Biochemist: The target is the FAD assembly factor SdhE from Alphaproteobacteria, and the binder is an antibody Fv, with each chain numbered sequentially as shown.
Target sequence: MTSEKLSNRARRLIYQASYTGMKETDLLLGHFAKVHLPDLNDNELDDFEALLKVGDPIIYAWVMEKEPVPMHYNTRVFQLIKKFKKI
Starting heavy and light chains: VH: EVQLQQSGPGLVKPSQTLSLTCAISGDSISNEDSPWNWIRQSPSRGLEWLGRTNLGFPGSNDYAVSVKSRITINPDTSKNQFSLQLNSVTPEDTAVYYCARLHFEEEDGVLHFGMDVWGQGTMVTVSS VL: QAVVTQPASVSGSPGQSITISCTGTSSDVFIFDDVSWYQQHPGKAPKLIIYEVSNRASGISYRFSGSKSGNTASLTISGLQAEDEANYYCSSRAYGMSFGGGTKVTVL

Predicted structure:
Amino acid sequence: MTSEKLSNRARRLIYQASYTGMKETDLLLGHFAKVHLPDLNDNELDDFEALLKVGDPIIYAWVMEKEPVPMHYNTRVFQLIKKFKKI
Amino acid sequence: EVQLQQSGPGLVKPSQTLSLTCAISGDSISNEDSPWNWIRQSPSRGLEWLGRTNLGFPGSNDYAVSVKSRITINPDTSKNQFSLQLNSVTPEDTAVYYCARLHFEEEDGVLHFGMDVWGQGTMVTVSS
Amino acid sequence: QAVVTQPASVSGSPGQSITISCTGTSSDVFIFDDVSWYQQHPGKAPKLIIYEVSNRASGISYRFSGSKSGNTASLTISGLQAEDEANYYCSSRAYGMSFGGGTKVTVL
């Protein structure tokens, strides 16, 4: 039985979410990335990468429902992040 | 066995640039799974992460907010080493400086992280 | 501003077990991060002993164990020995890497 191997893209995004963010809200995205990115398709990885580029204070405001998320960013990945936060 | 060997001056005058070098043996500066870090330690601030570089992730240098305006970390692939430059130092920059490897290890599709190898440390005093 | 806090000191007698706590200053730190623990003897570099809450680094004695409950992580040293006398630091990956203030372990 062969082990599933992370794509190079998934490895880089997990690193980026975990170790290139500088704020406490990056803890959520990094932990989410370790759990979920292995199972995301390329379109979903695009959506996650776009969220990382938005910036942590903005993502946090959307996830905590302090501000409405724009339709462009209201993806399946974003909804998974919200659910992950509510644990 | 991976080892990190530090070099650089132990005394720097205020307003000058602190420069340190960390030489890597048993691993490569270009290893995408091994981001390379600088950390310092002082009695007043404890252990303080300064920044890291990862050649496998372009534009990946990441610096602590407290030093971001003054710090540069440069990889040197030809010498298999990386450097720290900290500009405009003050006595508050007096510390023992360490280089360290953050190692990524994949097992069964799960990525594991640990800062597993450290240099020996370099005491740097900033004083006139 | 500290991201995680540790007690300044913990002591025990040889053969006893001791536990060092590490608590996030905000409520989410160890909900969404996995602690690492470092041992540092005087004059030496820090040494990784536990990563990702409970995994022992290579060559680390089984006497060292880690756990997490809510926003508090713990390092337990069982069968305390003189060589365990050192400073112990926990860390979070917040702000790139954030270390606790350290706990001095004294073996009586």
Structures and outcomes alike are computed, not measured: every effect we discuss rests on how a structure prediction model scores the interface. The first step makes two neighboring replacements in the first light-chain CDR, light Phe32→Leu + light Asp33→Asn. How does that pair do against the starting design?

Structural biologist: It is a far poorer predicted binder, so the starting design remains the current lead. There, light Phe32 packs against the target's Leu27, Leu28, Phe84 and Lys85, and light Asp33 rests on Leu27. With both replaced, the model no longer settles on a trustworthy placement, so there are no new contacts to read. The pair shares the blame, and the contacts can't divide it.

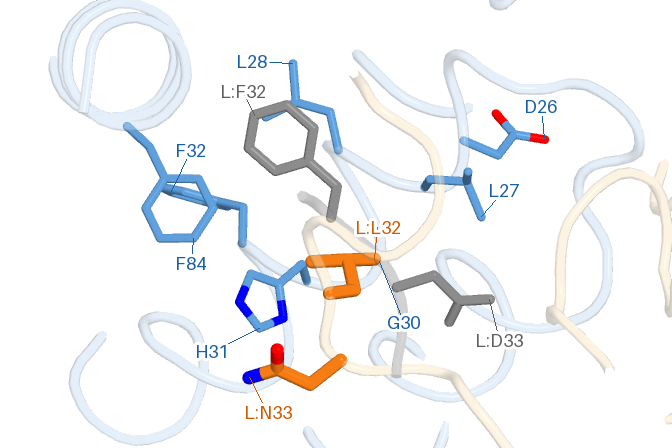
Close-up of light Phe32→Leu + light Asp33→Asn, with the variant laid onto the earlier pose, the old side chains gray, the new ones orange, and the target's Asp26, Leu27, Leu28, Gly30, His31, Phe32 and Phe84 blue. Throughout, dashed lines are the polar contacts of just the one model drawn; the text goes by what most predictions agree on, which may be fewer bonds.

Biochemist: Next, light Phe32→Leu returns with a different partner, heavy Phe104→Ile in the third heavy-chain CDR. What is the result?

Structural biologist: This combination is a better predicted binder and becomes the current lead. Heavy Phe104 packed on the target's Tyr15 and Tyr19, while Ile104 keeps only Tyr15. Light Leu32 has no lasting contact, and two light-chain contacts go: Asp28 with Lys85, and Asp33 with Leu27. On the heavy side, Glu32 now forms a salt bridge with Arg12, Asn54 packs on Tyr15, and Asp62 hydrogen-bonds to the backbone of Gly21. Those polar gains may outweigh the lost packing, though neither replacement can be credited alone.

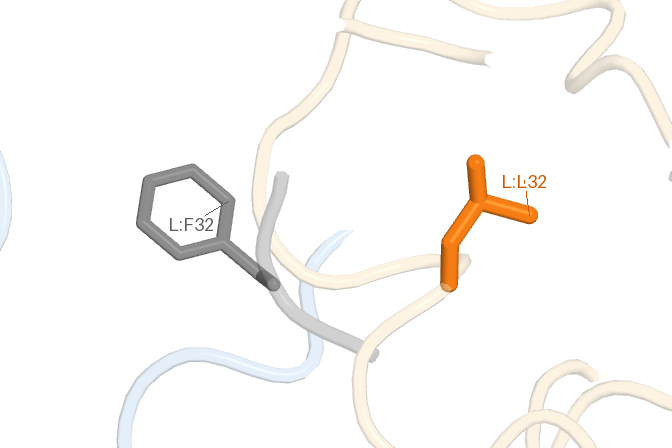
Close-up of light Phe32→Leu, with the old binder laid onto the new pose and no target residue close enough to be drawn.

Biochemist: From that lead, a step changes charge in two heavy-chain loops: heavy Gly56→Asp in the second CDR + heavy Asp108→Arg in the third. Does it help?

Structural biologist: No, the double variant is a poorer predicted binder, and the current lead stays. Gly56 had used its backbone to hydrogen-bond to the target's Arg12, and Asp56 makes a salt bridge with the same residue. At position 108, the contact is slight both before and after. Meanwhile, heavy Asn54 loses its packing on Tyr15, and heavy Phe57 loses both Arg12 and Tyr15. A plausible reading is that one new charge pair doesn't repay that lost packing.

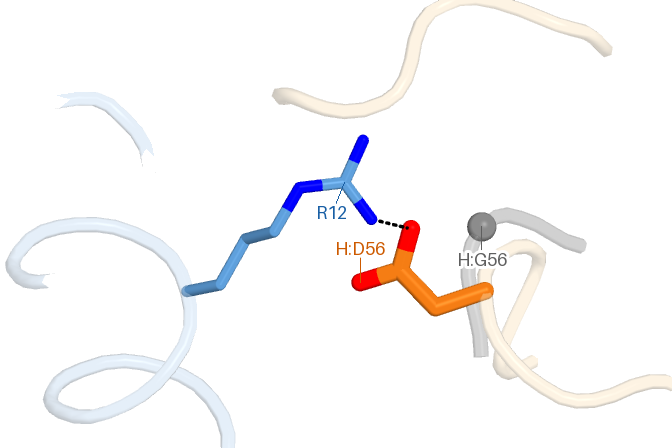
Close-up of heavy Gly56→Asp beside the target's Arg12.

Biochemist: The following step has a single replacement, heavy Gly109→Arg, also in the third heavy-chain CDR. What does a long, positive side chain do there?

Structural biologist: It gives a better predicted binder, and Arg109 enters the current lead. Gly109 offered only a backbone-to-backbone hydrogen bond with the target's Glu4. Arg109 packs on Glu4, Lys5, Leu6 and Pro38, hydrogen-bonds to the backbone of Pro38, and forms a salt bridge with Asp39. Since nothing else changed, the gain belongs to this replacement, and the likely reason is its positive charge meeting an acidic residue.

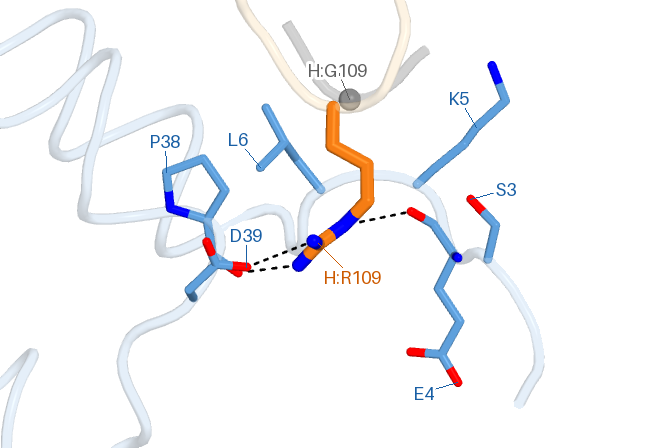
Close-up of heavy Gly109→Arg with the target's Ser3, Glu4, Lys5, Leu6, Pro38 and Asp39.

Biochemist: Now three replacements arrive together: heavy Leu102→Met + heavy Arg109→Ile + light Ile31→Val. Two are in the third heavy-chain CDR and one is in the first light-chain CDR. How do they fare?

Structural biologist: As a set, they make a far poorer predicted binder, and the current lead is unchanged. In that lead, heavy Leu102 packs on the target's Tyr19, light Ile31 packs on Leu27, and heavy Arg109 has the contacts just described. The variant's placement is too uncertain to show what replaces them. Isoleucine has no charge to pair with Asp39, which probably hurts, but the other two replacements may contribute.

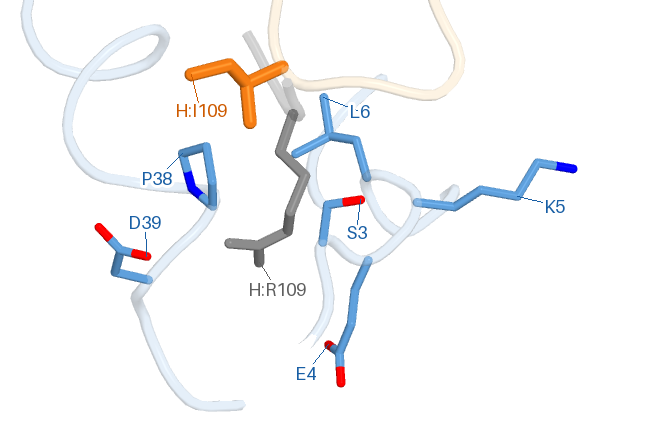
Close-up of heavy Arg109→Ile with the target's Ser3, Glu4, Lys5, Leu6, Pro38 and Asp39.

Biochemist: The next step touches the second and third heavy-chain CDRs: heavy Asn54→Asp + heavy Glu106→Asn. What happens?

Structural biologist: The result is a poorer predicted binder, so neither replacement is kept. Glu106 packs on the target's Lys5 and Leu6, hydrogen-bonds to the backbone of Leu6, and pairs with Arg11. Asn106 keeps all of that except the salt bridge, as expected for a neutral side chain. Asp54 has only a faint contact with Tyr15, where Asn54 packed. Heavy Glu32 does pick up a salt bridge with Arg11, but heavy Phe57 loses Tyr15 and light Arg93 loses its bond to the backbone of Ser18. The two replacements can't be separated.

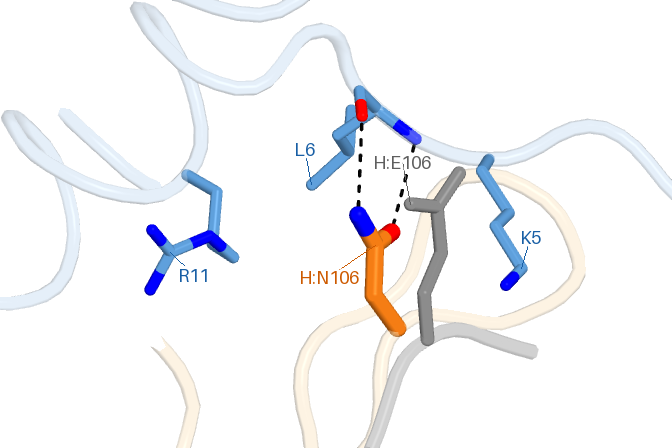
Close-up of heavy Glu106→Asn, with the old binder laid onto the new pose, near the target's Lys5, Leu6 and Arg11.

Biochemist: Position 106 is changed again, now keeping its negative charge, while 109 goes back to glycine: heavy Glu106→Asp + heavy Arg109→Gly. What is the effect?

Structural biologist: A far poorer predicted binder results, and the current lead holds. The model gives no reliable placement, so the new contacts are unknown. Glycine has no side chain to reach Pro38 or Asp39 on the target, which likely accounts for part of the drop. What the shorter acid at 106 does can't be told from this pair.

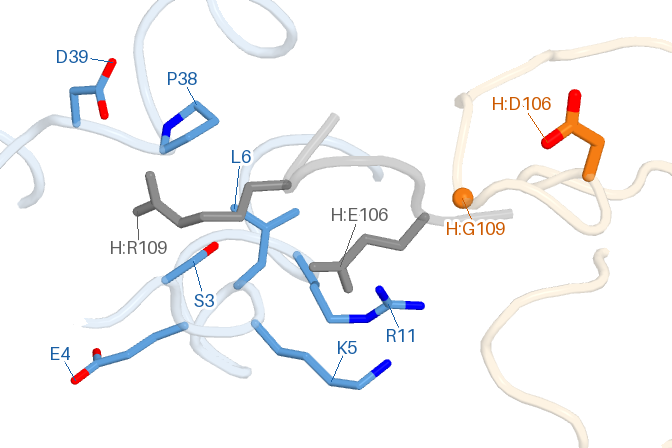
Close-up of heavy Arg109→Gly + heavy Glu106→Asp, with the variant laid onto the earlier pose, near the target's Ser3, Glu4, Lys5, Leu6, Arg11, Pro38 and Asp39.

Biochemist: Back to the first light-chain CDR for one replacement, light Asp33→Gln. Does losing the charge matter?

Structural biologist: Hardly at all: the variant is about as good a predicted binder as the current lead, which stays in place with Asp33. In this lead, Asp33 packs on the target's His31, and Gln33 does the same. The contact seems not to depend on a negative charge.

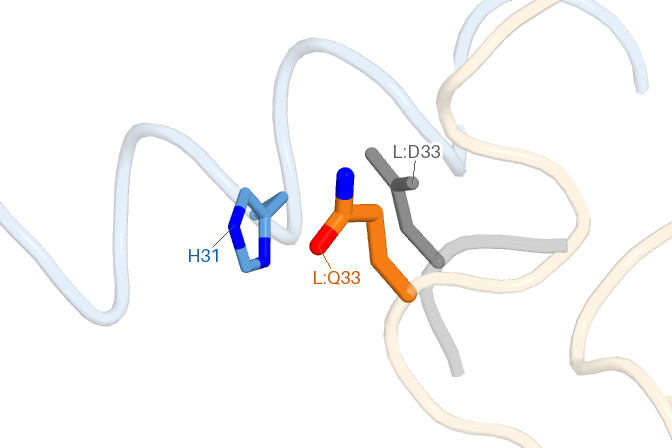
Close-up of light Asp33→Gln beside the target's His31.

Biochemist: Another triple follows: heavy Arg109→Ser + heavy Leu111→Val in the third heavy-chain CDR, with light Asp28→Gly in the first light-chain CDR. Where does it land?

Structural biologist: Well below the current lead, as a far poorer predicted binder. Heavy Leu111 packs on the target's Leu6, Arg11 and Ile14, and heavy Arg109 holds Pro38 and Asp39, while light Asp28 has no lasting contact to lose. The variant has no dependable pose. Serine is short and uncharged, so losing the pairing with Asp39 is a reasonable suspect, but the smaller valine could matter too.

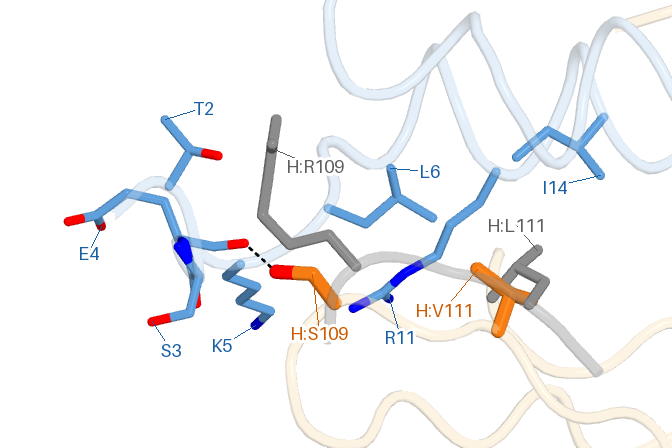
Close-up of heavy Arg109→Ser + heavy Leu111→Val with the target's Thr2, Ser3, Glu4, Lys5, Leu6, Arg11 and Ile14.

Biochemist: The next step pairs heavy Asn54→His in the second heavy-chain CDR with light Phe30→Leu in the first light-chain CDR. What do you see?

Structural biologist: Together they yield a better predicted binder, and both join the current lead. Heavy His54 packs on the target's Tyr15, as Asn54 did. Light Leu30 keeps Leu27, Leu28 and His31, gives up Phe84, and adds a hydrogen bond from its own backbone to His31. Light Arg93 also gains one to the backbone of Leu27, while heavy Phe57 loses Tyr15. These shifts are mixed, and they don't show which replacement brings the gain.

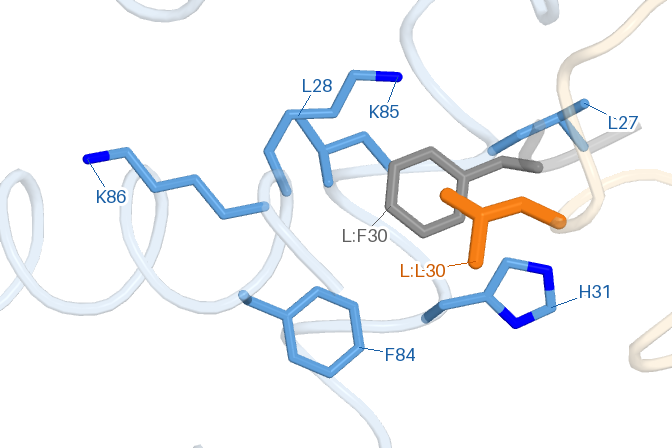
Close-up of light Phe30→Leu with the target's Leu27, Leu28, His31, Phe84, Lys85 and Lys86.

Biochemist: Three more come at once: heavy Arg52→Leu + heavy Ser60→Lys in the second heavy-chain CDR, and light Tyr95→His in the third light-chain CDR. Better or worse?

Structural biologist: Far worse, as a predicted binder, so all three are dropped. Heavy Arg52 packs on the target's Tyr19 and hydrogen-bonds to its backbone. Leu52 keeps the packing but, being nonpolar, can't make that bond with its side chain. Heavy Lys60 finds no lasting contact. Light Tyr95 had packed on and hydrogen-bonded to Glu24, whereas His95 moves to Gly21 and Lys23. Heavy Asp62 also lets go of Thr20 and Gly21, and heavy Phe113 loses Tyr19. The blame can't be split among the three.

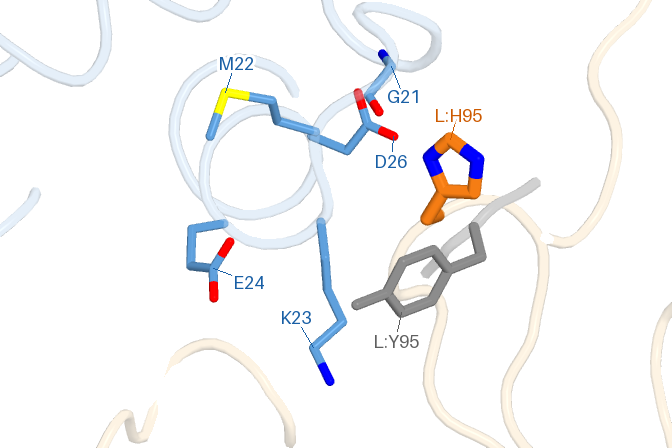
Close-up of light Tyr95→His with the target's Gly21, Met22, Lys23, Glu24 and Asp26.

Biochemist: Heavy Glu106→Asp now comes up by itself. Is the shorter acid acceptable?

Structural biologist: Not according to the prediction, which makes it a poorer binder than the current lead. Oddly, Asp106 keeps every listed contact of Glu106: packing on the target's Lys5 and Leu6, the hydrogen bond to the backbone of Leu6, and the salt bridge with Arg11. The only recorded loss is elsewhere, where light Asp34 no longer packs on His31. The shorter side chain may fit less well, but the contacts don't really explain the result.

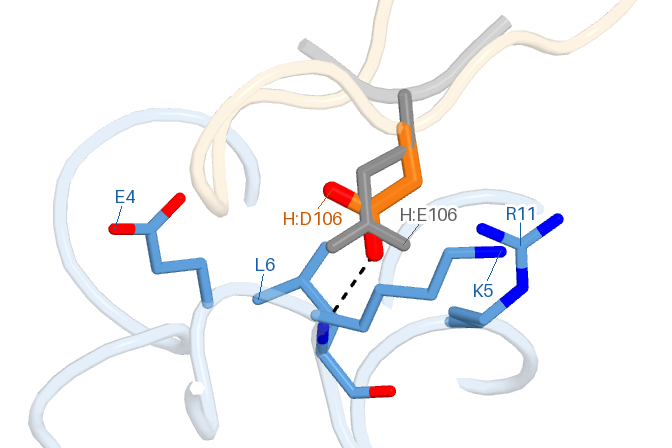
Close-up of heavy Glu106→Asp with the target's Glu4, Lys5, Leu6 and Arg11.

Biochemist: Next are two replacements in the third heavy-chain CDR, heavy Ile104→Tyr + heavy Leu111→Gly. How does the design take them?

Structural biologist: Badly: this is a far poorer predicted binder, and the current lead survives. Ile104 packs on the target's Tyr15. Leu111 packs on Leu6, Arg11 and Ile14, and its backbone hydrogen-bonds to Lys34. No confident arrangement emerges for the variant. Glycine removes the whole greasy side chain at 111, a likely source of harm, though tyrosine at 104 isn't cleared.

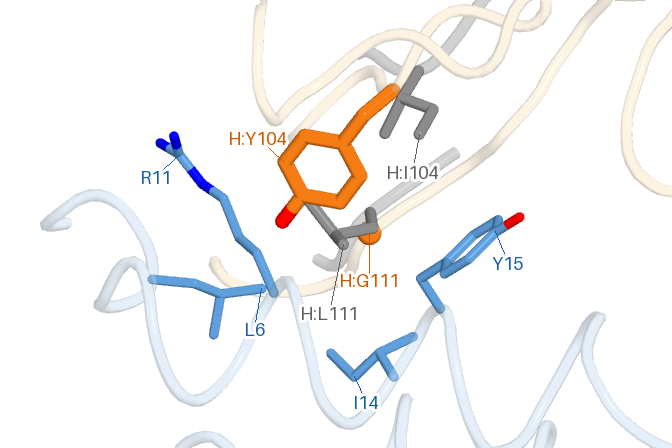
Close-up of heavy Leu111→Gly + heavy Ile104→Tyr with the target's Leu6, Arg11, Ile14 and Tyr15.

Biochemist: The following step combines heavy Pro58→Glu in the second heavy-chain CDR with light Ala94→His + light Tyr95→Trp in the third light-chain CDR. What comes of it?

Structural biologist: A better predicted binder, which becomes the current lead with all three replacements. Heavy Pro58 scarcely met the target's Gln16, while Glu58 forms a salt bridge with Arg12 and a hydrogen bond to Gln16, despite sitting near the like-charged Glu49. Light His94 packs on Glu24 and Leu27 and hydrogen-bonds to Asp26, where Ala94 had little contact. Light Trp95 packs on Met22, Lys23 and Glu24, and its backbone bonds to Asp26. Heavy Glu32 loses Arg12, and light Arg93 loses the backbone of Leu27. The larger, more polar contact set probably helps, but the credit is shared.

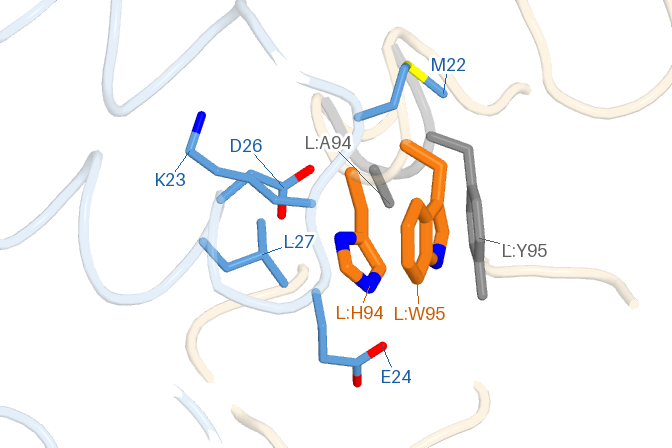
Close-up of light Tyr95→Trp + light Ala94→His with the target's Met22, Lys23, Glu24, Asp26 and Leu27.

Biochemist: Position 58 changes again, this time to something greasy: heavy Glu58→Leu + heavy Leu102→Trp. What does the model say?

Structural biologist: It predicts a far poorer binder, so Glu58 and Leu102 remain. The pose is unreliable, leaving only the old contacts to reason from: Glu58 with the target's Arg12 and Gln16, and Leu102 on Tyr19. Leucine can't pair with Arg12, which may be part of the trouble, but the bulky tryptophan came along with it.

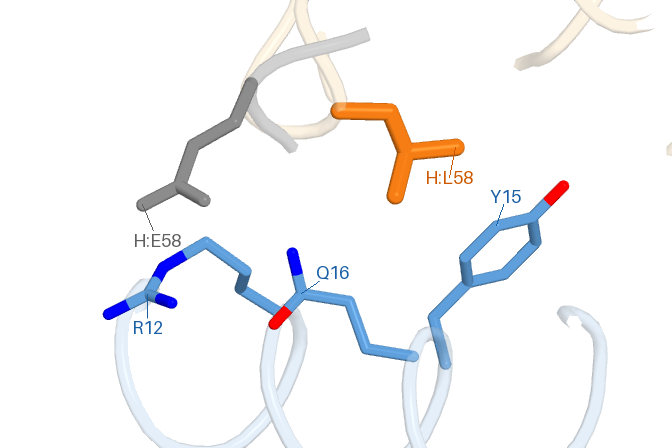
Close-up of heavy Glu58→Leu with the target's Arg12, Tyr15 and Gln16.

Biochemist: An aromatic is tried at the same place, in a triple: heavy Glu58→Phe + heavy Val110→Ile + light Trp95→Tyr. Does that fare any differently?

Structural biologist: This too is a far poorer predicted binder, and the current lead stands. Here the contacts can be read. Heavy Phe58 packs on the target's Arg11 and Arg12 but has no charge for a salt bridge. Light Tyr95 keeps only Lys23 of Trp95's contacts, and heavy Ile110 loses a slight touch on Lys34. Heavy Phe57 and Ile104 both come off Tyr15, and light His94 loses its bond to Asp26. The losses are spread widely, so no single replacement can be blamed.

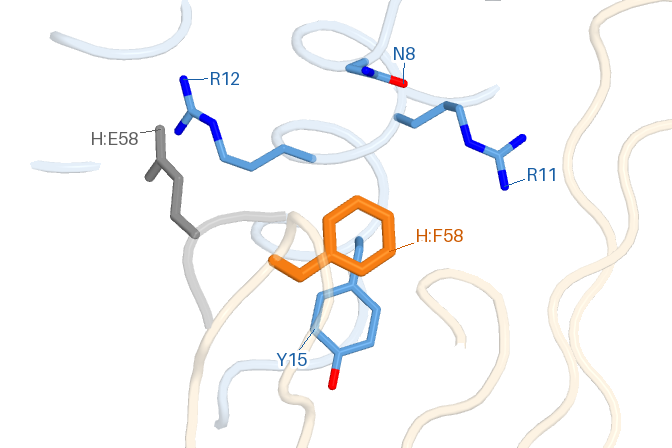
Close-up of heavy Glu58→Phe, with the old binder laid onto the new pose, near the target's Asn8, Arg11, Arg12 and Tyr15.

Biochemist: And heavy Arg52→Val, alone, in the second heavy-chain CDR?

Structural biologist: That single replacement produces a far poorer predicted binder, and it is not adopted. Val52 loses both the packing on the target's Tyr19 and the hydrogen bond to its backbone, keeping just a slight touch on Tyr15. Heavy Asp62 also loses Thr20 and Gly21, while heavy Phe113 gains Lys34. Valine is small and nonpolar, so it probably can't do arginine's job here.

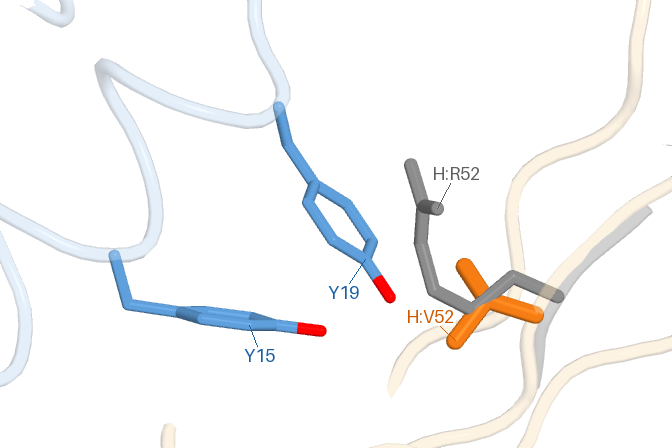
Close-up of heavy Arg52→Val with the target's Tyr15 and Tyr19.

Biochemist: That was the last step. Which design is the overall best?

Structural biologist: The one that gained heavy Glu58, light His94 and light Trp95. It also carries heavy His54, Ile104 and Arg109, and light Leu30 and Leu32. It is a far better predicted binder than the starting design, with a confidently modelled interface.
Final heavy and light chains: VH: EVQLQQSGPGLVKPSQTLSLTCAISGDSISNEDSPWNWIRQSPSRGLEWLGRTHLGFEGSNDYAVSVKSRITINPDTSKNQFSLQLNSVTPEDTAVYYCARLHIEEEDRVLHFGMDVWGQGTMVTVSS VL: QAVVTQPASVSGSPGQSITISCTGTSSDVLILDDVSWYQQHPGKAPKLIIYEVSNRASGISYRFSGSKSGNTASLTISGLQAEDEANYYCSSRHWGMSFGGGTKVTVL

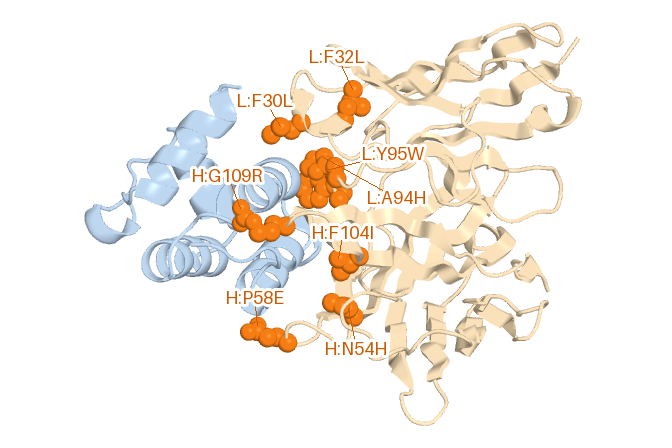
The whole final complex, with the target pale blue, the binder pale orange, and the side chains that differ from the start shown as orange spheres.

Biochemist: So what does this target want from a binder?

Structural biologist: The predictions favor charged and polar side chains placed around a greasy core. The clearest lesson is heavy 109, where arginine helps on its own, reaching the target's Pro38 and Asp39. Glycine, isoleucine and serine there all appear in far poorer sets. Heavy 52 also wants arginine for Tyr19: valine alone is far poorer, and leucine fails in company. Heavy 106 favors glutamate, facing Lys5, Leu6 and Arg11. Even aspartate alone is poorer, and asparagine fails alongside another change.

Biochemist: And where is the evidence weaker?

Structural biologist: Wherever replacements traveled together. Glutamate at heavy 58, facing Arg12 and Gln16, looks preferable to leucine or phenylalanine. Light His94 and Trp95 suit the stretch from Met22 to Leu27, but they arrived with Glu58. Leucine looks worth keeping at heavy 102, against Tyr19, and at heavy 111, against Leu6, Arg11 and Ile14, since every set that changed either did far worse. At heavy 104, isoleucine on Tyr15 came in with a gain, and tyrosine with a large loss. Light 33 is more forgiving, as glutamine matches aspartate there. What to avoid, then, is trading the arginines at heavy 52 and 109 or the glutamates at heavy 58 and 106 for greasy or shorter side chains, or trimming the leucine at heavy 111.